Interviewer: A phenylalanine sits among the arginines of this site, on the GIY-YIG domain of UvrABC system protein C from Prochlorococcus marinus. The binder is a nanobody, and both chains are numbered sequentially, without an antibody scheme.

Target: NDPGCYLMKDGEDRLLYVGKSKKLRNRVRSYFRSGNELSPRISLMVRQVADIELIVTDNESEALTLESNLIKSHQPYFNV

Starting nanobody: QVQLQESGGGLVQAGGSLRLSCAASGSNFDDYLFGWYRQAPGKQRELVAVIFLSYTRQADSVKGRFTISRDNAKNTVYLQMDSLRPEDTAVYYCNARLVENPGLRYWGQGTQVTVSS

Computed backbone of the complex, before any changes:
Amino acid sequence: NDPGCYLMKDGEDRLLYVGKSKKLRNRVRSYFRSGNELSPRISLMVRQVADIELIVTDNESEALTLESNLIKSHQPYFNV
Amino acid sequence: QVQLQESGGGLVQAGGSLRLSCAASGSNFDDYLFGWYRQAPGKQRELVAVIFLSYTRQADSVKGRFTISRDNAKNTVYLQMDSLRPEDTAVYYCNARLVENPGLRYWGQGTQVTVSS
Repeated sequence: NDPGCYLMKDGEDRLLYVGKSKKLRNRVRSYFRSGNELSPRISLMVRQVADIELIVTDNESEALTLESNLIKSHQPYFNV
Repeated sequence: QVQLQESGGGLVQAGGSLRLSCAASGSNFDDYLFGWYRQAPGKQRELVAVIFLSYTRQADSVKGRFTISRDNAKNTVYLQMDSLRPEDTAVYYCNARLVENPGLRYWGQGTQVTVSS
């Protein structure tokens, strides 16, 4: 349960959303629990997920940098 | 590591039903995102349904007809296929992806489903 980034992908391997967490396993699973409270935008993203990728980093600071780079280079639809 | 064995395929008339099973051997059954894929002759393999924890999603082409489910006590994922059509004819594959290590993807050997008119 490490720090890093998670990449949410649809059924055509398109990147939907990138997020970061200091506890990746807990954060990713929270999107898929019954009774979660997700904003309408995030709920719409989750309903399209068919695959998830994790990239572990050494610490939260590296996760933030990685997240920024992934968002800049891929411009995922559900990131602002 | 997980090994996947599909079963339940066969020949069925249009309008009929089949239930496919994917038995997963190994640990950490809850840590996998499972999917059913299918491949018809001359076509690319396509996603049919996925399940992770309480989350399920079916492809638009099978919504309302196919249901993915799981039995954690048996480490088994199911695909209930109702109202089958000839265009559902394909080899169906079970896939497992370890969410905590996305480089770990596992495929079963596939089970043939043939829907006659």

How do they meet?

Designer: Every structure and outcome here is computed, not measured. The nanobody's CDR2 gathers around that residue, target Phe32. CDR1 presents acidic side chains near target Arg25 and Arg29, while CDR3 lies along the strand carrying target Asp51 and Ile52. Each variant mutates the incumbent, the best nanobody so far.

Interviewer: Is the p.Leu33Val variant, in CDR1, a tighter or a looser binder?

Designer: Far looser, by prediction. Leucine rests against target Ala50 and Ile52, whereas valine yields no reliable pose. The shorter side chain probably cannot reach that nonpolar patch.

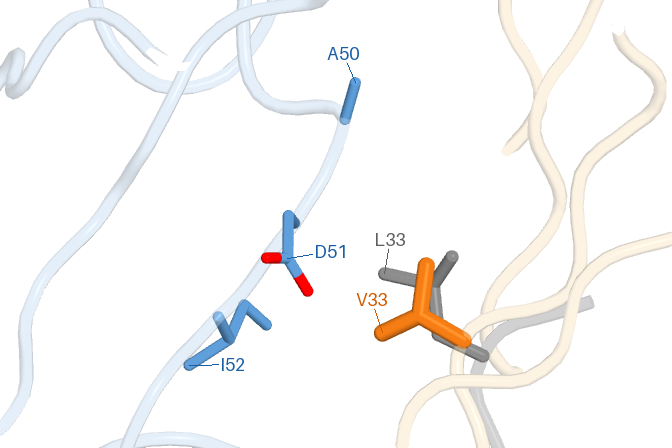
p.Leu33Val near target Ala50, Asp51 and Ile52, with the old side chain gray, the new one orange and target residues blue. Here and below, any dashes link polar atoms that lie close in one sampled model; a bond that most other predictions lack is treated as absent in the text.

Interviewer: Does the nanobody bind better with p.Tyr55His, in CDR2?

Designer: Yes, it is predicted to, and this becomes the incumbent. Tyrosine touches target Phe32, Val46, Arg47 and Val49, hydrogen bonding to the backbone of all but Phe32. Histidine still lies against Phe32, Val46 and Arg47 and bonds to Val49, while binder Ser54 gains a main-chain bond with target Phe32. A smaller polar ring may let the loop settle closer.

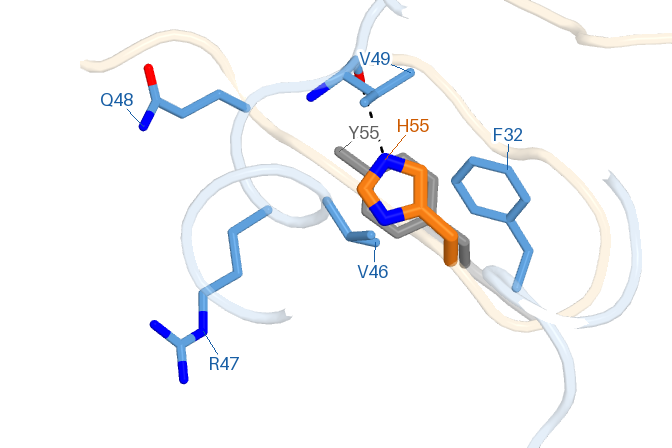
p.Tyr55His among target Phe32, Val46, Arg47 and Val49.

Interviewer: Does p.His55Leu strengthen binding?

Designer: No, predicted binding gets much weaker, with no trustworthy placement. Leucine cannot replace histidine's hydrogen bond to the target Val49 backbone. Since tyrosine also bonds there, I infer that this spot suits a ring with a polar group.

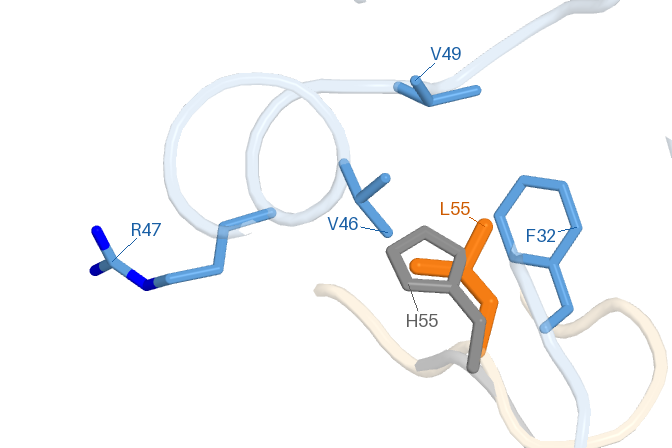
p.His55Leu beside target Phe32, Val46, Arg47 and Val49.

Interviewer: And p.Arg57Asn, also in CDR2: keep or toss?

Designer: Keep; modelled binding improves, so it joins His55. Arginine leans on target Gln48 and hydrogen bonds to its backbone, and asparagine retains just the bond. Shedding a long, flexible, positive side chain near target Arg47 may be what helps.

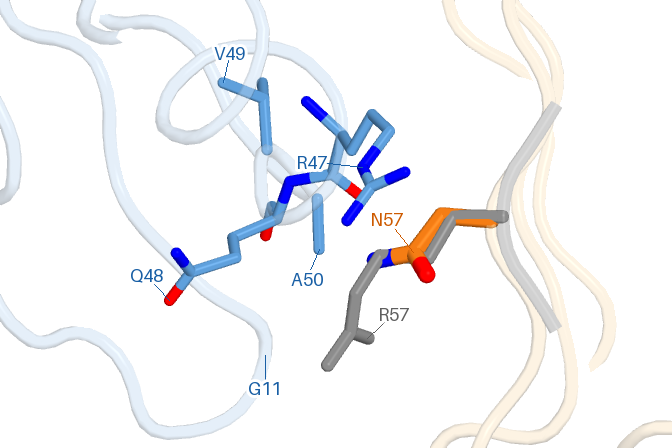
p.Arg57Asn near target Arg47, Gln48 and Val49.

Interviewer: Is p.Leu53Gly tighter or looser than the incumbent?

Designer: Much looser in the prediction. This CDR2 leucine nestles against target Arg29 and Phe32, and with glycine the pose is uncertain. Removing the side chain probably uncovers that surface and makes the loop floppier.

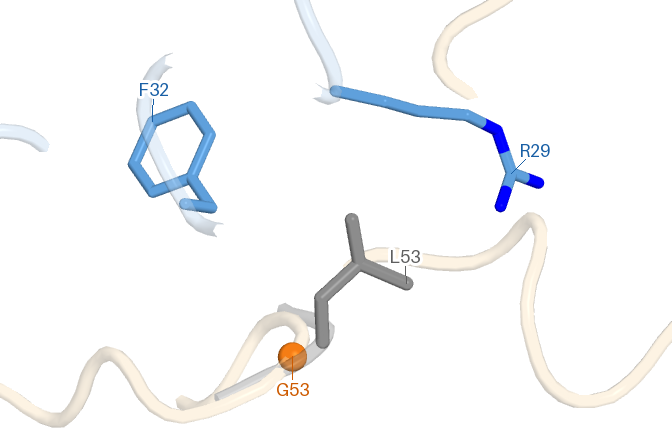
p.Leu53Gly facing target Arg29 and Phe32.

Interviewer: Is binding better with p.Phe52His, next door?

Designer: No, it is expected to be far worse, and no dependable pose emerges. The binder's phenylalanine spans target Phe32 and Ile52. Histidine is aromatic too, but probably too polar for such greasy neighbors.

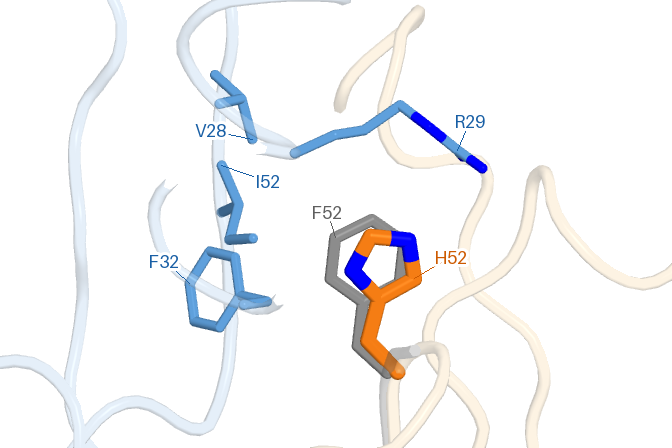
p.Phe52His laid onto the earlier design's pose, near target Val28, Arg29, Phe32 and Ile52.

Interviewer: Does p.Ser54Val, in the same loop, strengthen the interaction?

Designer: No, computed binding stays about the same, and serine remains. Its hydroxyl bonds to the backbone of target Phe32 and Ser34. Valine gives that up but touches target Arg33 as well as Ser34, and keeps the main-chain bond to Phe32. The extra contact may offset the loss.

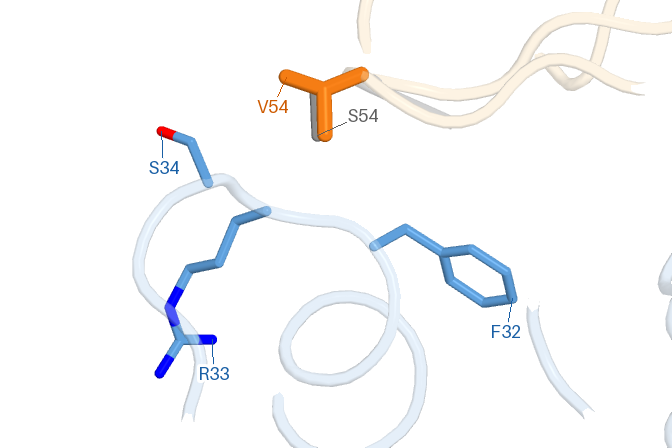
p.Ser54Val alongside target Phe32, Arg33 and Ser34.

Interviewer: In CDR3, p.Glu100Tyr: keep or toss?

Designer: Toss; predicted binding worsens. Glutamate forms a salt bridge with target Arg25. Tyrosine spreads across target Arg25, Arg29 and Leu54, but the broader contact apparently does not make up for the lost charge pairing.

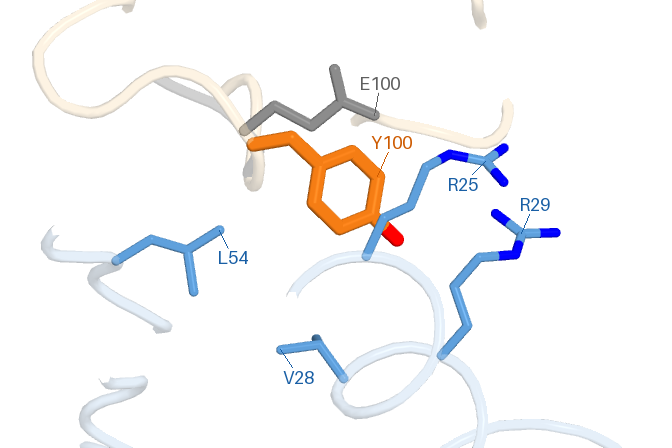
p.Glu100Tyr near target Arg25, Arg29 and Leu54.

Interviewer: Does p.Val50Pro, in CDR2, make a tighter or a looser binder?

Designer: A far looser one, as modelled. Both residues touch target Ala50, and binder Leu33 gains contact there, but binder Asn57 loses its bond to the target Gln48 backbone. That seems little for so large a drop. Proline, lacking an amide hydrogen, may disturb the strand supporting the loop.

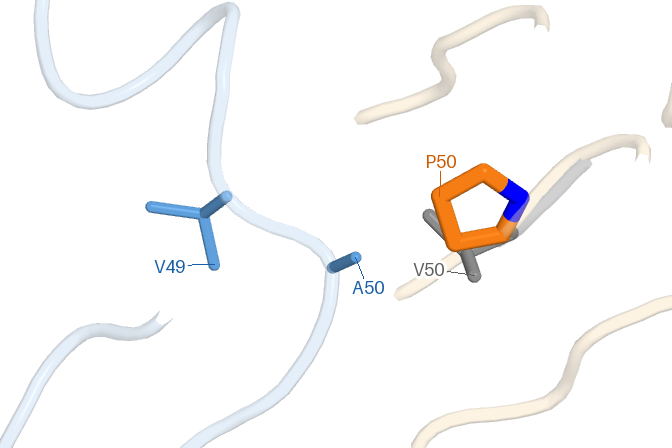
p.Val50Pro opposite target Val49 and Ala50.

Interviewer: Does the nanobody do better with p.Glu100Pro?

Designer: No, it is predicted to bind worse. Proline abandons target Arg25 and only grazes target Leu54. As with tyrosine, the missing negative charge is a plausible cause, and proline also constrains the loop.

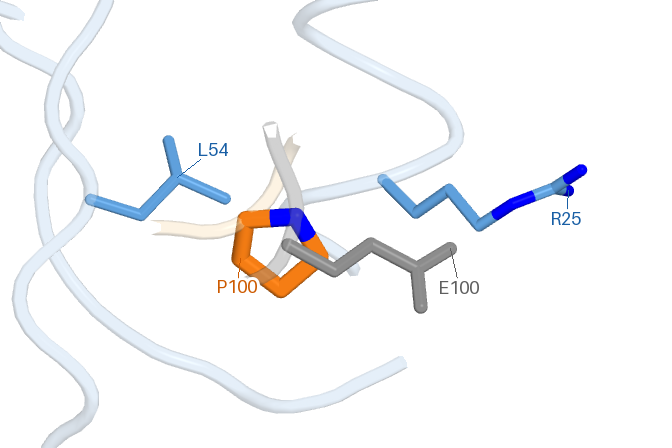
p.Glu100Pro with target Arg25 and Leu54.

Interviewer: Does p.Asp31Ile, in CDR1, strengthen binding?

Designer: No, expected binding is far weaker. Aspartate forms salt bridges with target Arg25 and Arg29, while isoleucine merely brushes Arg25. Binder Ser54 also loses its main-chain bond to target Phe32 and its hold on Ser34, suggesting that the charge helps seat CDR2 as well.

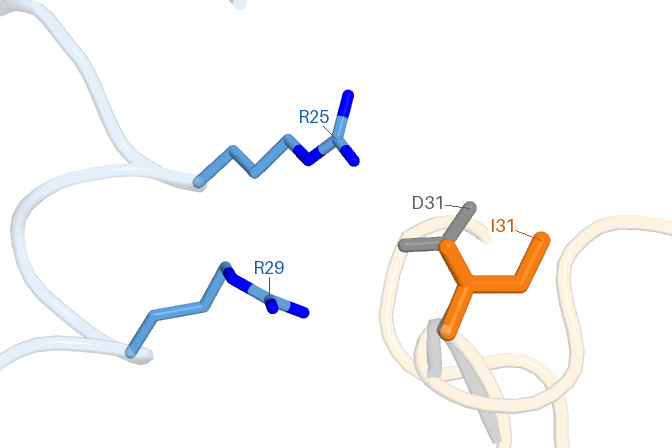
p.Asp31Ile facing target Arg25 and Arg29.

Interviewer: What about p.Asp31Glu: keep or toss?

Designer: Either; predicted binding is essentially unaffected, so aspartate stays. Glutamate preserves the bridges to target Arg25 and Arg29. Binder Asp30 gains a bridge to Arg29, and binder Pro102 meets target Leu54, without evident benefit. Charge seems to matter more than length.

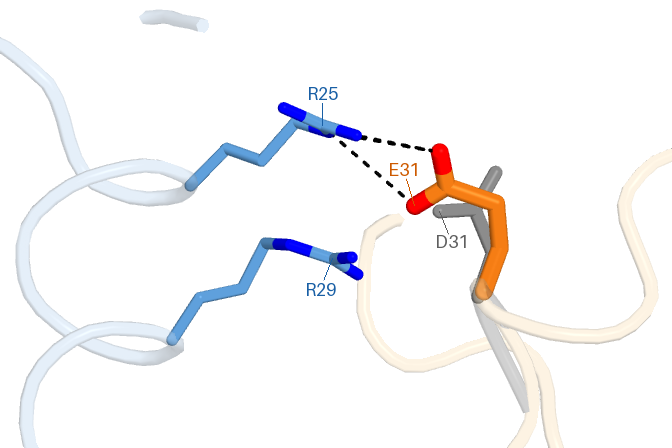
p.Asp31Glu with target Arg25 and Arg29.

Interviewer: Is the neighboring p.Asp30Phe variant tighter or looser?

Designer: Looser, according to the prediction. Both residues make the same backbone hydrogen bond to target Arg29, so the contacts do not explain the difference.

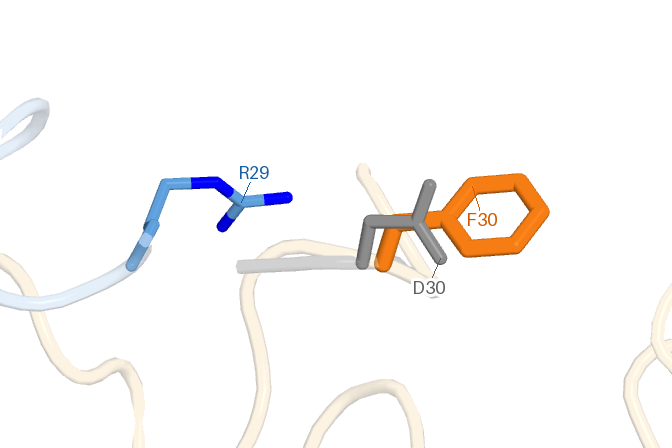
p.Asp30Phe beside target Arg29.

Interviewer: Is binding better with p.Asp30Thr?

Designer: No, it is computed to be about the same, and the incumbent stands. The backbone bond to target Arg29 persists. Charge therefore looks dispensable here, and phenylalanine's trouble may be its bulk or greasiness.

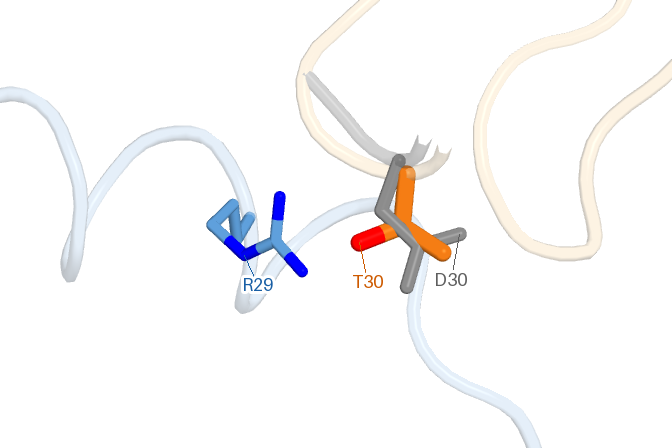
p.Asp30Thr next to target Arg29.

Interviewer: Does p.Leu33Phe strengthen binding?

Designer: No, modelled binding gets weaker. The incumbent's leucine contacts target Ile52, and phenylalanine adds Ala50. However, binder Phe52 loses target Ile52, and binder His55 loses a bond it now makes to the target Val46 backbone. The ring probably crowds its neighbors, where valine seems too short.

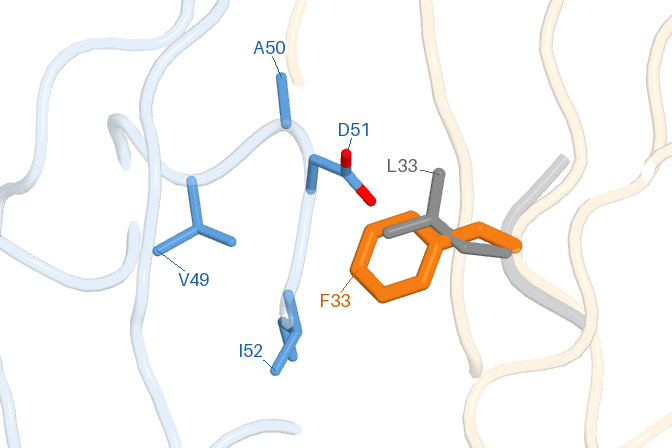
p.Leu33Phe near target Ala50, Asp51 and Ile52.

Interviewer: In CDR3, p.Arg97Lys: keep or toss?

Designer: Keep; predicted binding improves greatly, making this the incumbent. Arginine lies against target Asp51 and forms a salt bridge with it. Lysine retains the bridge and adds a hydrogen bond to the target Ile52 backbone. Binder Asn101 now meets target Leu54 and Val56, while binder Glu100 loses its bridge to target Arg25 and binder Pro102 leaves target Glu53. The compact amine may let CDR3 fit the strand better.

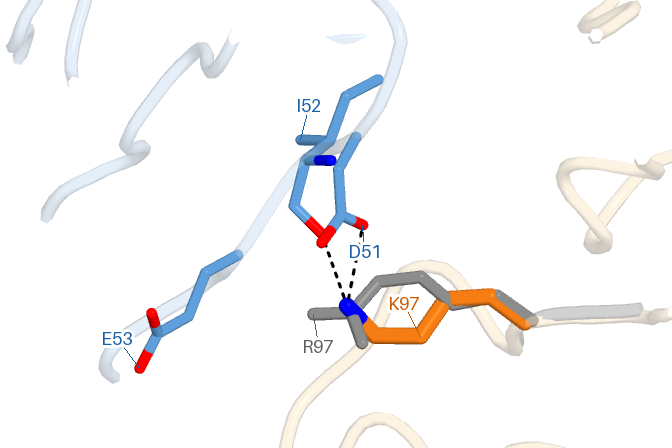
p.Arg97Lys by target Asp51, Ile52 and Glu53.

Interviewer: Is p.Leu53Pro a tighter or a looser binder?

Designer: Far looser in the prediction, with no convincing pose. Like glycine, proline probably cannot cover target Arg29 and Phe32 as leucine does, and it may also distort CDR2.

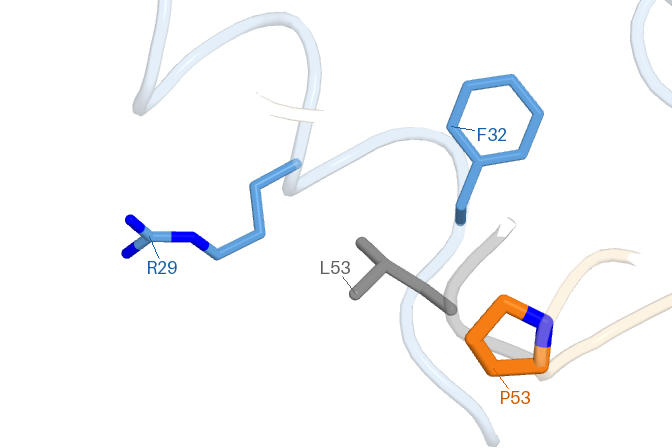
p.Leu53Pro near target Arg29 and Phe32.

Interviewer: Does the nanobody bind better with p.Glu100Asp?

Designer: No, expected binding is about the same, so glutamate stays. With Lys97 in place, either acid only skims target Leu54. Binder Asn101 gains a bond to that residue's backbone, to no clear advantage. Position 100 no longer pairs with target Arg25, which may be why shortening it costs nothing.

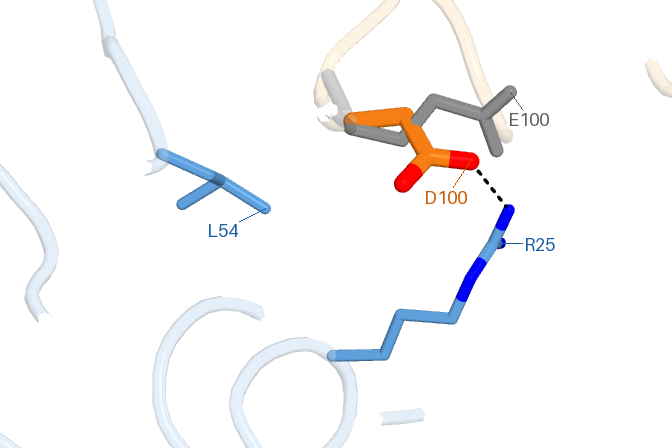
p.Glu100Asp near target Arg25 and Leu54.

Interviewer: Which design comes out best overall?

Designer: The one carrying p.Tyr55His, p.Arg57Asn and p.Arg97Lys. It is predicted to bind far better than the starting nanobody, with a confidently modelled interface.

Final nanobody: QVQLQESGGGLVQAGGSLRLSCAASGSNFDDYLFGWYRQAPGKQRELVAVIFLSHTNQADSVKGRFTISRDNAKNTVYLQMDSLRPEDTAVYYCNAKLVENPGLRYWGQGTQVTVSS

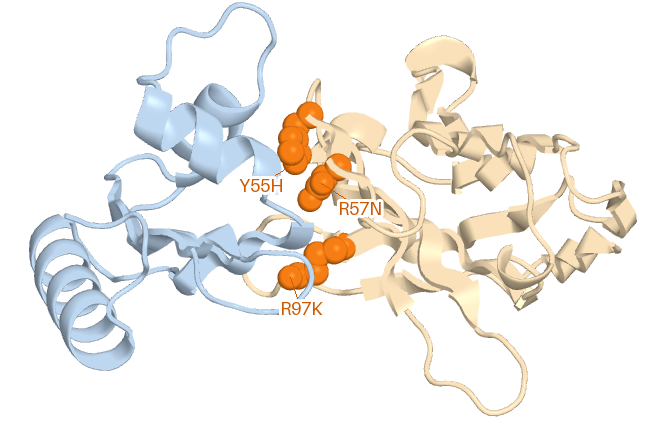
The final complex, with the target pale blue, the binder pale orange and side chains that differ from the start as orange spheres.

Interviewer: So what does this target want from a binder?

Designer: The predictions favor nonpolar cover over target Phe32 and Ile52, supplied by binder Phe52, Leu53 and Leu33. At position 33, leucine beats both a smaller and a larger residue. Along the target backbone at Gln48 and Val49, they favor compact hydrogen bonders: a polar ring at binder position 55, preferably histidine, and asparagine at 57.

They also favor matched charges. Target Arg25 and Arg29 call for either acid at binder position 31. Target Asp51 pairs with binder Arg105 and with position 97, where lysine is preferred and also reaches the target Ile52 backbone.

Binder position 54 accepts serine or valine, and 30 accepts aspartate or threonine. An acid is the safest choice at 100, though its replacements by tyrosine and proline precede Lys97. The predictions argue against proline at binder positions 50 and 53, glycine at 53, histidine at 52, and greasy replacements at 30, 31 and 55.